# Mutating an antibody Fv against a Lacticaseibacillus DUF2089 domain-containing protein

Target, the DUF2089 protein or one domain of it: MTLNPILLLDEDDQEFVRQFVLSSGSLKKLSEKYSVSYPTIRLRLDRVIRKLKAAELDQKNKFQVSIMQMIIDDKFDLALAQEIIQKYKETTND

Starting Fv (chains numbered sequentially; heavy H:, light L:, target residues unprefixed): VH: QVQLVQSGAEVKKPGSSVKVSCKASGYTSTNRAIEWVRQAPGQGLEWMGIIDAGDDYIDYNQRFKGRVTITADESTSTAYMELSSLRSEDTAVYYCARLPDYYDHVESLWGQGTLVTVSS VL: DIVMTQTPLSLSVTPGQPASISCRSSQSLTAIFGINTLHWYLQKPGQSPQLLIYEISNRASGVPDRFSGSGSGTDFTLKISRVEAEDVGVYYCMQRLQNPLTFGQGTKLEIK

Predicted structure:
């Protein structure tokens, strides 16, 4: 299944997210706490956001690739694999 | 495509004020920090200050001793920089700039610049 | 204020030859969370500045791979492996560790 994308971040990124939440989402408070300029903290946040979105996309693709690999390994026939992939898409769609 | 479009060139007398506008246009989030940088003729770049209206954050380069005021109007996606008590050494091109956006691209977005000439 | 010192302030280079620009900061530019706060900008003649290298060594979008950045702490270098005519302009290093954000004096690159 899918993991929370935060768990796919490295330790420094996870700590940044934790501190951001503890600052009530205020980049101003975070920049003051760590004595780092606001633009730097802003760019750090945007970078983490980009990583989170990429991680979500990668998880969806890895599931489909894993199912198709099982066809190659003769574990599923094509019709069953297509149905499983369709059911997965239904659980991830809003 | 996002662009920063600044108001036109101005000629001012010493002691007066100038207010330069910077309008963000195009299809992206408009709640990004805007900073102001100036460049005197033949000189380097000098940071003036920053506003992030979404986080209620404003800071200024203290070199300007309270002569600079930066504001934003979120309804029009426009930031403003006002410099008061103008002197001849304030003659410069004034740029607004938007921080790089790692979310879409890592790039810096700058306005076209506004020439402010202070002369008697 | 963090003082940024560039050398040289002017550089004349034969096309196809390498160029190197040095930037030194008055204090270390490494921040918490492993963030590097040294960036390079290029201002071509008649244009606004544009981001060239971010966080010491990362090329901005559309920047050719002949541009590279390196360094750590207080000493940083921008290199152009083979200078081309479109590389003419003024190069600035800039720190984002502390307000006020500060630039180096600029290095003017000319051909010949």
């Amino acid at each position: 299944m899918t993991l929370n994308p935060i768990l796919l971040l490295d330790e420094d990124d996870q700590e940044f997210v934790r501190q951001f939440v503890l600052s009530s989402g205020s980049l101003k408070k975070l920049s003051e706490k760590y004595s780092v300029s606001y633009p730097t903290i802003r760019l750090r946040l945007d970078r983490v956001i980009r990583k989170l979105k990429a991680a979500e996309l990668d998880q969806k693709n890895k599931f489909q690739v894993s199912i198709m690999q099982m066809i190659i390994d003769d574990k599923f026939d094509l019709a069953l694999a297509q149905e499983i992939i369709q059911k997965y898409k239904e659980t991830t769609n809003d | 495509q996002v662009q920063l479009v600044q108001s036109g060139a101005e000629v001012k007398k010493p002691g007066s004020s100038v207010k330069v506008s910077c309008k963000a246009s195009g299809y992206t989030s408009t709640n990004r920090a805007i900073e102001w940088v100036r460049q005197a003729p033949g000189q380097g770049l000098e940071w003036m200050g920053i506003i992030d209206a979404g986080d209620d954050y404003i800071d200024y380069n203290q070199r300007f001793k309270g002569r600079v005021t930066i504001t934003a109007d979120e309804s029009t996606s426009t930031a403003y920089m006002e410099l008061s008590s103008l002197r001849s050494e304030d003659t410069a091109v004034y740029y607004c700039a938007r921080l790089p956006d790692y979310y879409d691209h890592v790039e810096s977005l700058w306005g076209q610049g506004t020439l402010v000439t202070v002369s008697s | 204020d963090i003082v940024m010192t560039q050398t040289p302030l002017s550089l004349s280079v034969t096309p196809g030859q390498p160029a190197s620009i040095s930037c030194r900061s008055s204090q270390s530019l490494t921040a918490i969370f492993g963030i590097n706060t040294l960036h390079w900008y290029l201002q071509k003649p008649g244009q606004s500045p544009q981001l060239l290298i971010y966080e010491i060594s990362n090329r901005a979008s559309g920047v050719p791979d002949r541009f590279s950045g390196s360094g750590s702490g207080t000493d940083f270098t921008l290199k152009i492996s083979r200078v081309e005519a479109e590389d003419v302009g003024v190069y600035y290093c800039m720190q984002r560790l502390q307000n006020p954000l500060t630039f180096g004096q600029g290095t003017k690159l000319e051909i010949k």

All structures and binding effects here were model predictions, and experiments might show something different.

## Y to F at H:57, Y to A at H:103, T to Y at L:37

Initially, H:Y57 lay against target K28 and Y38, H:Y103 hydrogen-bonded to K53, and L:T37 grazed T40. Predicted affinity decreased sharply, leaving the starting design as the incumbent. The variant had no reliable binding geometry, so contacts could not explain the loss.

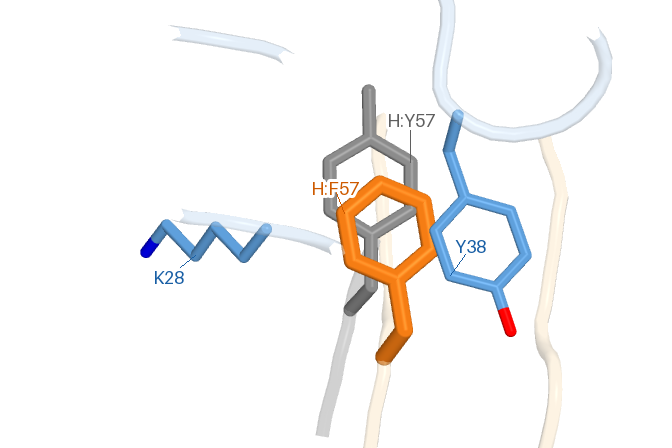
Y to F at position H:57 near K28 and Y38, with the old side chain gray, the new orange and target residues blue. Here and below, any dashes link polar atoms that lie close in one sampled model; the description keeps to bonds found in a majority of the models.

## N to F at H:31, I to W at H:50, D to E at H:56

H:N31 made a backbone hydrogen bond with R42, H:I50 rested on P39, and H:D56 brushed K28. The variant underperformed in silico and was dropped. Its placement was uncertain, so crowding of P39 by tryptophan was only a possibility.

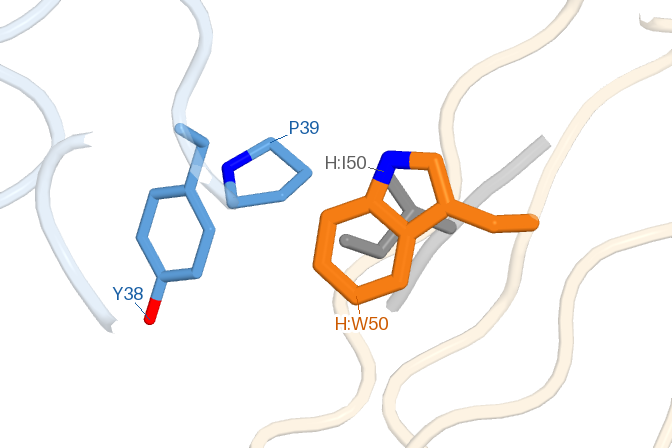
I to W at position H:50, beside target Y38 and P39.

## Y to M at H:57, F to R at L:33

H:Y57 contacted K28 and Y38, while L:F33 sat among E15, F16, Q19 and Y34. Predicted affinity hardly moved, and the incumbent stayed. Methionine kept Y38, and arginine kept Y34 while forming a salt bridge with E15, perhaps offsetting lost packing.

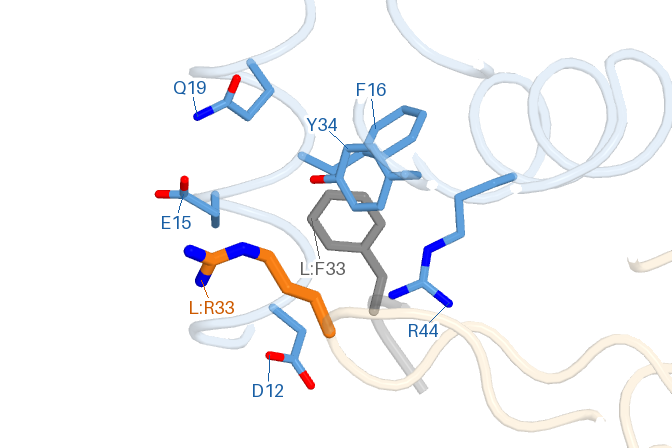
F to R at position L:33, among target E15, F16, Q19 and Y34.

## A to L at H:33, D to S at H:101

H:A33 scarcely reached Y38, and H:D101 sat near another acid, D46. Predicted affinity increased, and this variant became the incumbent. Leucine packed against Y38, P39 and R42, while serine only grazed D46. Fuller packing, relief of charge repulsion or both could have accounted for the gain.

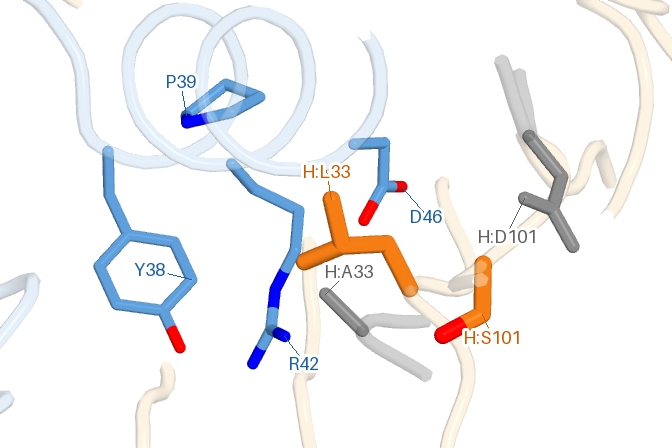
A to L at H:33 and D to S at H:101, with target Y38, P39, R42 and D46.

## R to Y at H:32, I to V at L:32

In the incumbent, H:R32 had no lasting target contact, and L:I32 leaned on Y34. The pair was predicted to be helpful and was kept. Tyrosine found no steady partner and valine still met Y34, so the contacts offered no explanation.

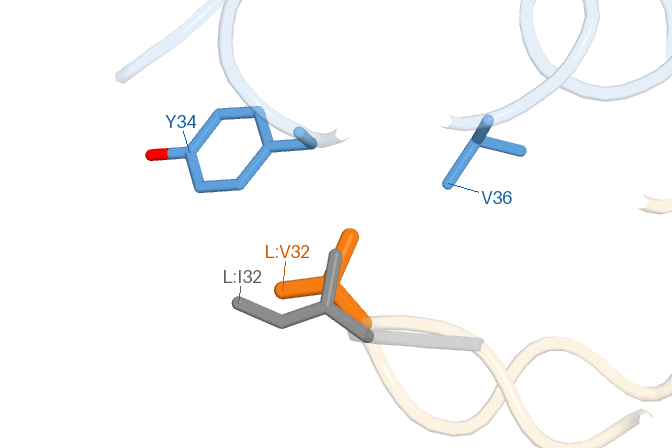
I to V at position L:32, beside target Y34 and V36.

## I to V at H:50, D to N at H:55

H:I50 covered P39, and H:D55 packed against and hydrogen-bonded to Y38. The predicted effect was negative, so neither mutation was retained. Valine still reached P39, but asparagine lost the hydrogen bond, a plausible cause that the pairing could not isolate.

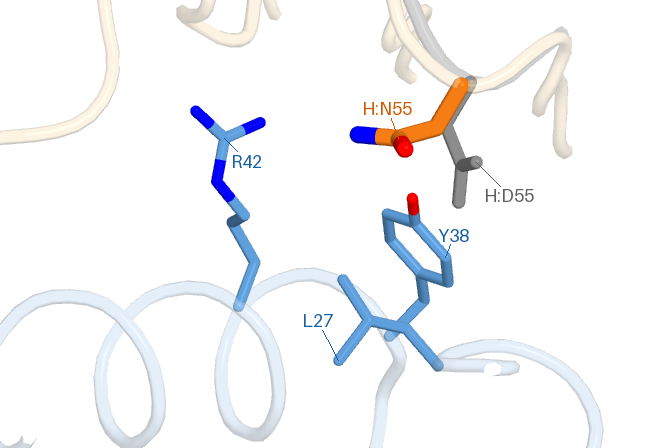
D to N at position H:55, near target Y38 and R42.

## Y to F at H:57, G to A at L:34

H:Y57 now rested on Y38 alone, and L:G34 skimmed D12 and R44. The mutations were predicted to be harmless but were not adopted. Phenylalanine contacted K28 and Y38, suggesting that the hydroxyl was dispensable, while alanine remained peripheral.

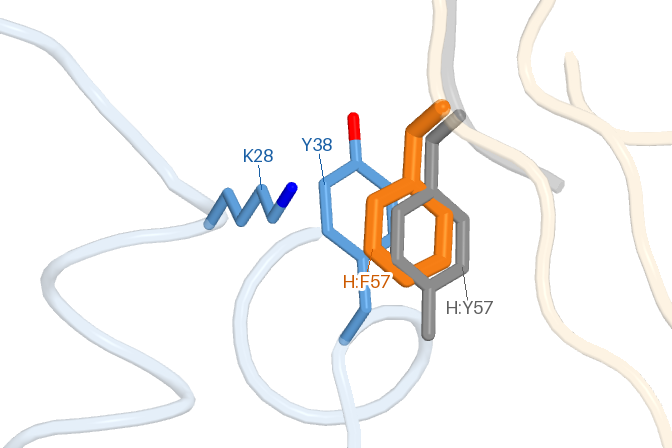
Y to F at position H:57, beside target K28 and Y38.

## D to Y at H:52, L to P at L:97

H:D52 hydrogen-bonded to Y38, while L:L97 touched V36 and bonded backbone to backbone with S37. The variant underperformed badly in silico and was discarded. No dependable complex emerged. Proline, which lacks an amide hydrogen, might have disrupted the backbone pairing, or tyrosine might have crowded Y38.

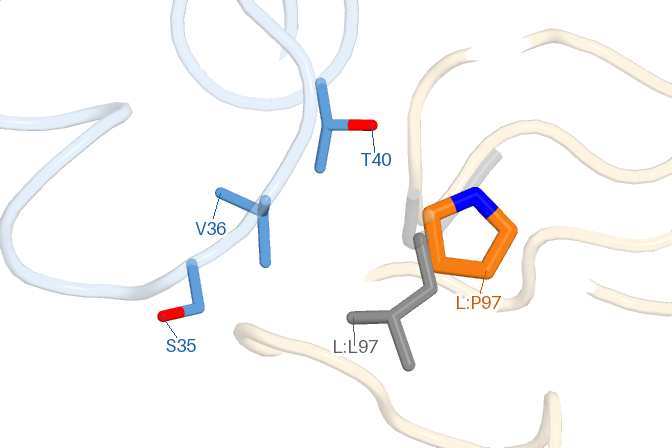
L to P at position L:97, near target S35, V36 and T40.

## Y to W at H:102, F to I at L:33

H:Y102 lay against D46 and R50. L:F33 contacted E15, F16, Q19 and Y34, with a backbone hydrogen bond to R44. The predicted effect was neutral, and the incumbent stood. Tryptophan kept D46, and isoleucine kept Y34 and the R44 bond. A new backbone bond from L:G34 to R47 may have compensated for lost packing.

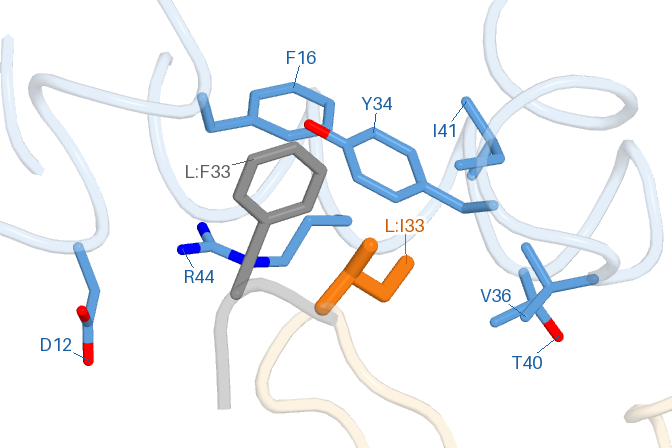
F to I at position L:33, near target F16, Y34 and R44.

## Y to L at H:103, T to P at L:30, Q to L at L:98

H:Y103 by now only brushed K53, L:T30 had no stable contact, and L:Q98 grazed S37. This variant outperformed the incumbent in silico and replaced it. H:L103 settled against D46, I49 and R50, and H:S101 gained a hydrogen bond to D46, while the light-chain replacements made little or no contact. A closer fit to that helix seemed likely, although no mutation was tested alone.

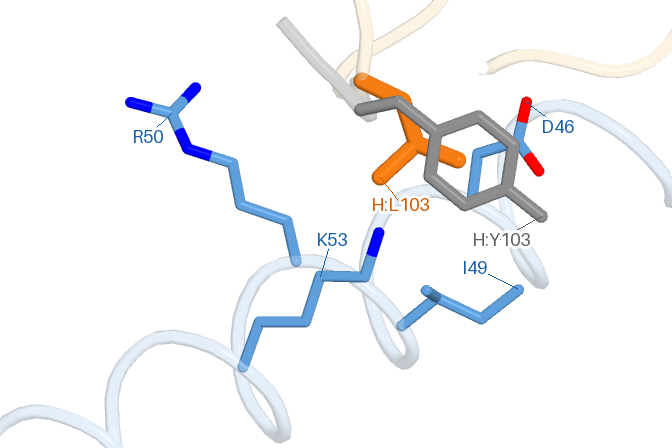
Y to L at position H:103, with target D46, I49, R50 and K53.

## L to A at H:99, H to N at H:105, F to A at L:33

H:L99 touched P39 and R42, H:H105 had no persistent partner, and L:F33 contacted F16, Q19, Y34 and R44. The predicted effect was positive, and all three were carried forward. Neither heavy-chain replacement engaged the target steadily, while L:A33 kept Y34 and the backbone bond to R44. Elsewhere, H:N31 gained a backbone bond to R42, H:L33 regained P39 and L:V32 regained Y34. Smaller side chains may have let the loops seat better.

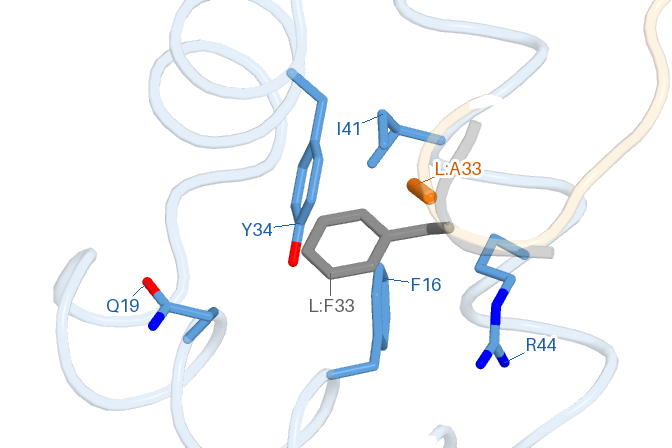
F to A at position L:33, near target F16, Q19, Y34 and R44.

## I to V at H:50, R to S at L:96

H:I50 sat on P39, and L:R96 made backbone hydrogen bonds with S37 and T40. Predicted affinity was essentially unchanged, so the incumbent remained. Those contacts survived, and serine added a hydrogen bond to T40, suggesting that the backbone mattered most at L:96.

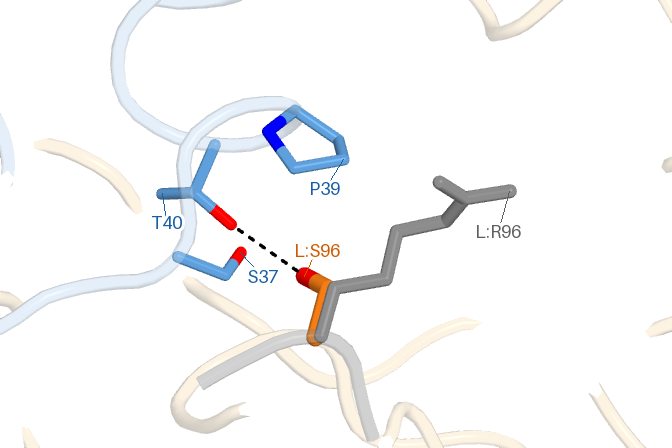
R to S at position L:96, beside target S37, P39 and T40.

## Y to I at H:57, S to H at H:101, L to E at H:103

H:Y57 spanned K28 and Y38, H:S101 hydrogen-bonded to D46, and H:L103 packed against D46 and I49. The combination was predicted to be very harmful and was rejected. Isoleucine kept only Y38, histidine lost the hydrogen bond, and glutamate disengaged. An acid probably suited neither the negative D46 nor the hydrophobic I49, but any of the mutations could have contributed.

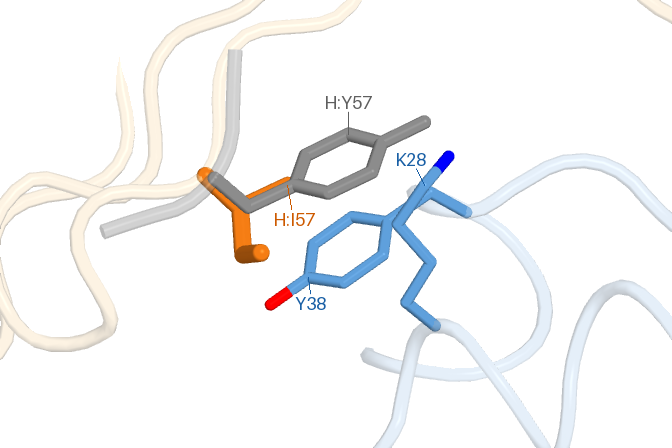
Y to I at position H:57, near target K28 and Y38.

## D to G at H:52, G to F at L:34

H:D52 hydrogen-bonded to Y38 and formed a salt bridge with R42, while L:G34 made a backbone bond to R47. The variant roughly matched the incumbent in silico and was not kept. Glycine lost the aspartate's contacts, but H:D55 picked up the salt bridge, possibly cushioning the loss. Phenylalanine reached D12 and preserved the R47 bond.

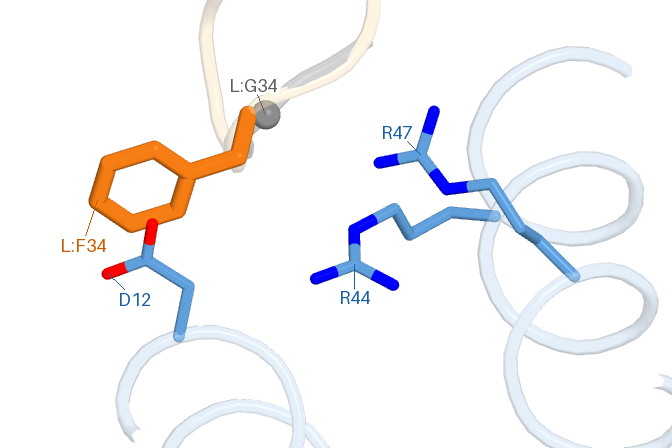
G to F at position L:34, with target D12, R44 and R47.

## V to S at L:32, A to F at L:33

L:V32 contacted Y34 and V36, and L:A33 touched Y34 with a backbone bond to R44. Predicted affinity held about level, and the incumbent stayed. Serine merely grazed V36, whereas phenylalanine added F16, Q19 and I41, so the changes may have cancelled.

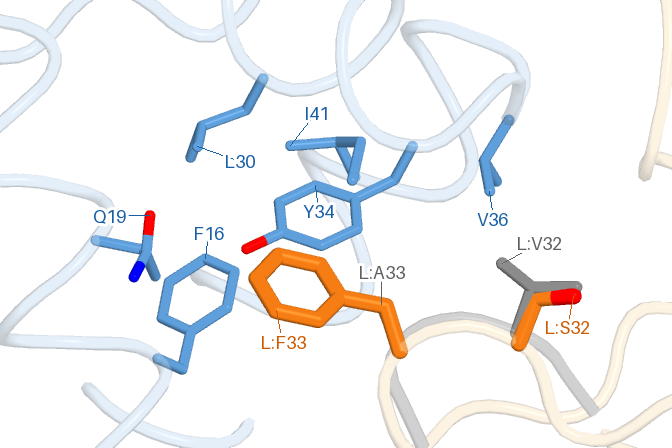
V to S at L:32 and A to F at L:33, among target F16, Q19, Y34, V36 and I41.

## V to I at L:32, G to L at L:34

L:V32 again started against Y34 and V36, with L:G34 bonded to R47. The predicted effect was negligible, and neither mutation was adopted. These contacts persisted and leucine reached D12, suggesting room for bulk but little reward.

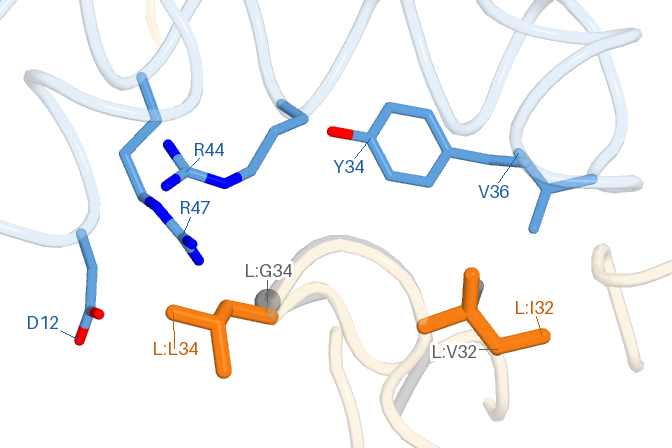
V to I at L:32 and G to L at L:34, near target D12, Y34, V36 and R47.

## The final design and what the target wanted

The best design was the variant that introduced alanine at H:99 and L:33 and asparagine at H:105. It also carried H:Y32, H:L33, H:S101, H:L103, L:P30, L:V32 and L:L98, and far outperformed the start in silico, with a confidently predicted interface.

Final Fv: VH: QVQLVQSGAEVKKPGSSVKVSCKASGYTSTNYLIEWVRQAPGQGLEWMGIIDAGDDYIDYNQRFKGRVTITADESTSTAYMELSSLRSEDTAVYYCARAPSYLDNVESLWGQGTLVTVSS VL: DIVMTQTPLSLSVTPGQPASISCRSSQSLPAVAGINTLHWYLQKPGQSPQLLIYEISNRASGVPDRFSGSGSGTDFTLKISRVEAEDVGVYYCMQRLLNPLTFGQGTKLEIK

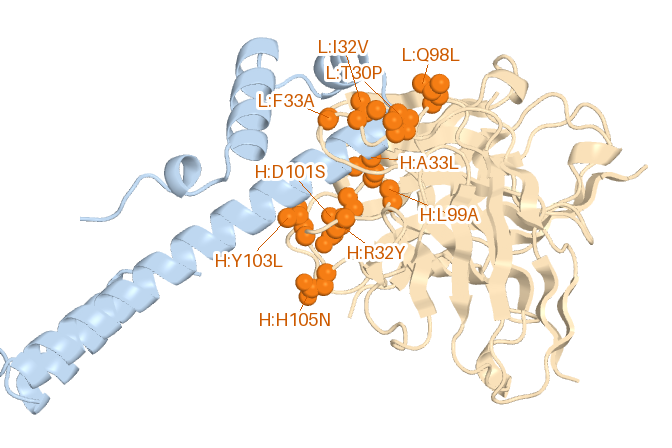
The final complex, with the target pale blue, the binder pale orange and side chains that differ from the start as orange spheres.

Around target Y38, P39 and R42, the predictions favored aliphatic side chains at H:33 and H:50, aspartate at H:55, usually supported by H:D52, and an aromatic ring or methionine at H:57. Along the helix from D46 to R50, they favored a small neutral hydrogen-bonding residue at H:101, an aromatic at H:102 and leucine at H:103.

On the light chain, they favored a hydrophobic L:32 beside Y34 and V36, and preserved backbone bonds from L:33, L:34, L:96 and L:97. The first three of those backbone positions tolerated varied side chains, and alanine sufficed at L:33.

The predictions argued against acids near D46, bulky aromatics at H:50 or H:52, and proline at L:97, although each warning came from mutations made in combination.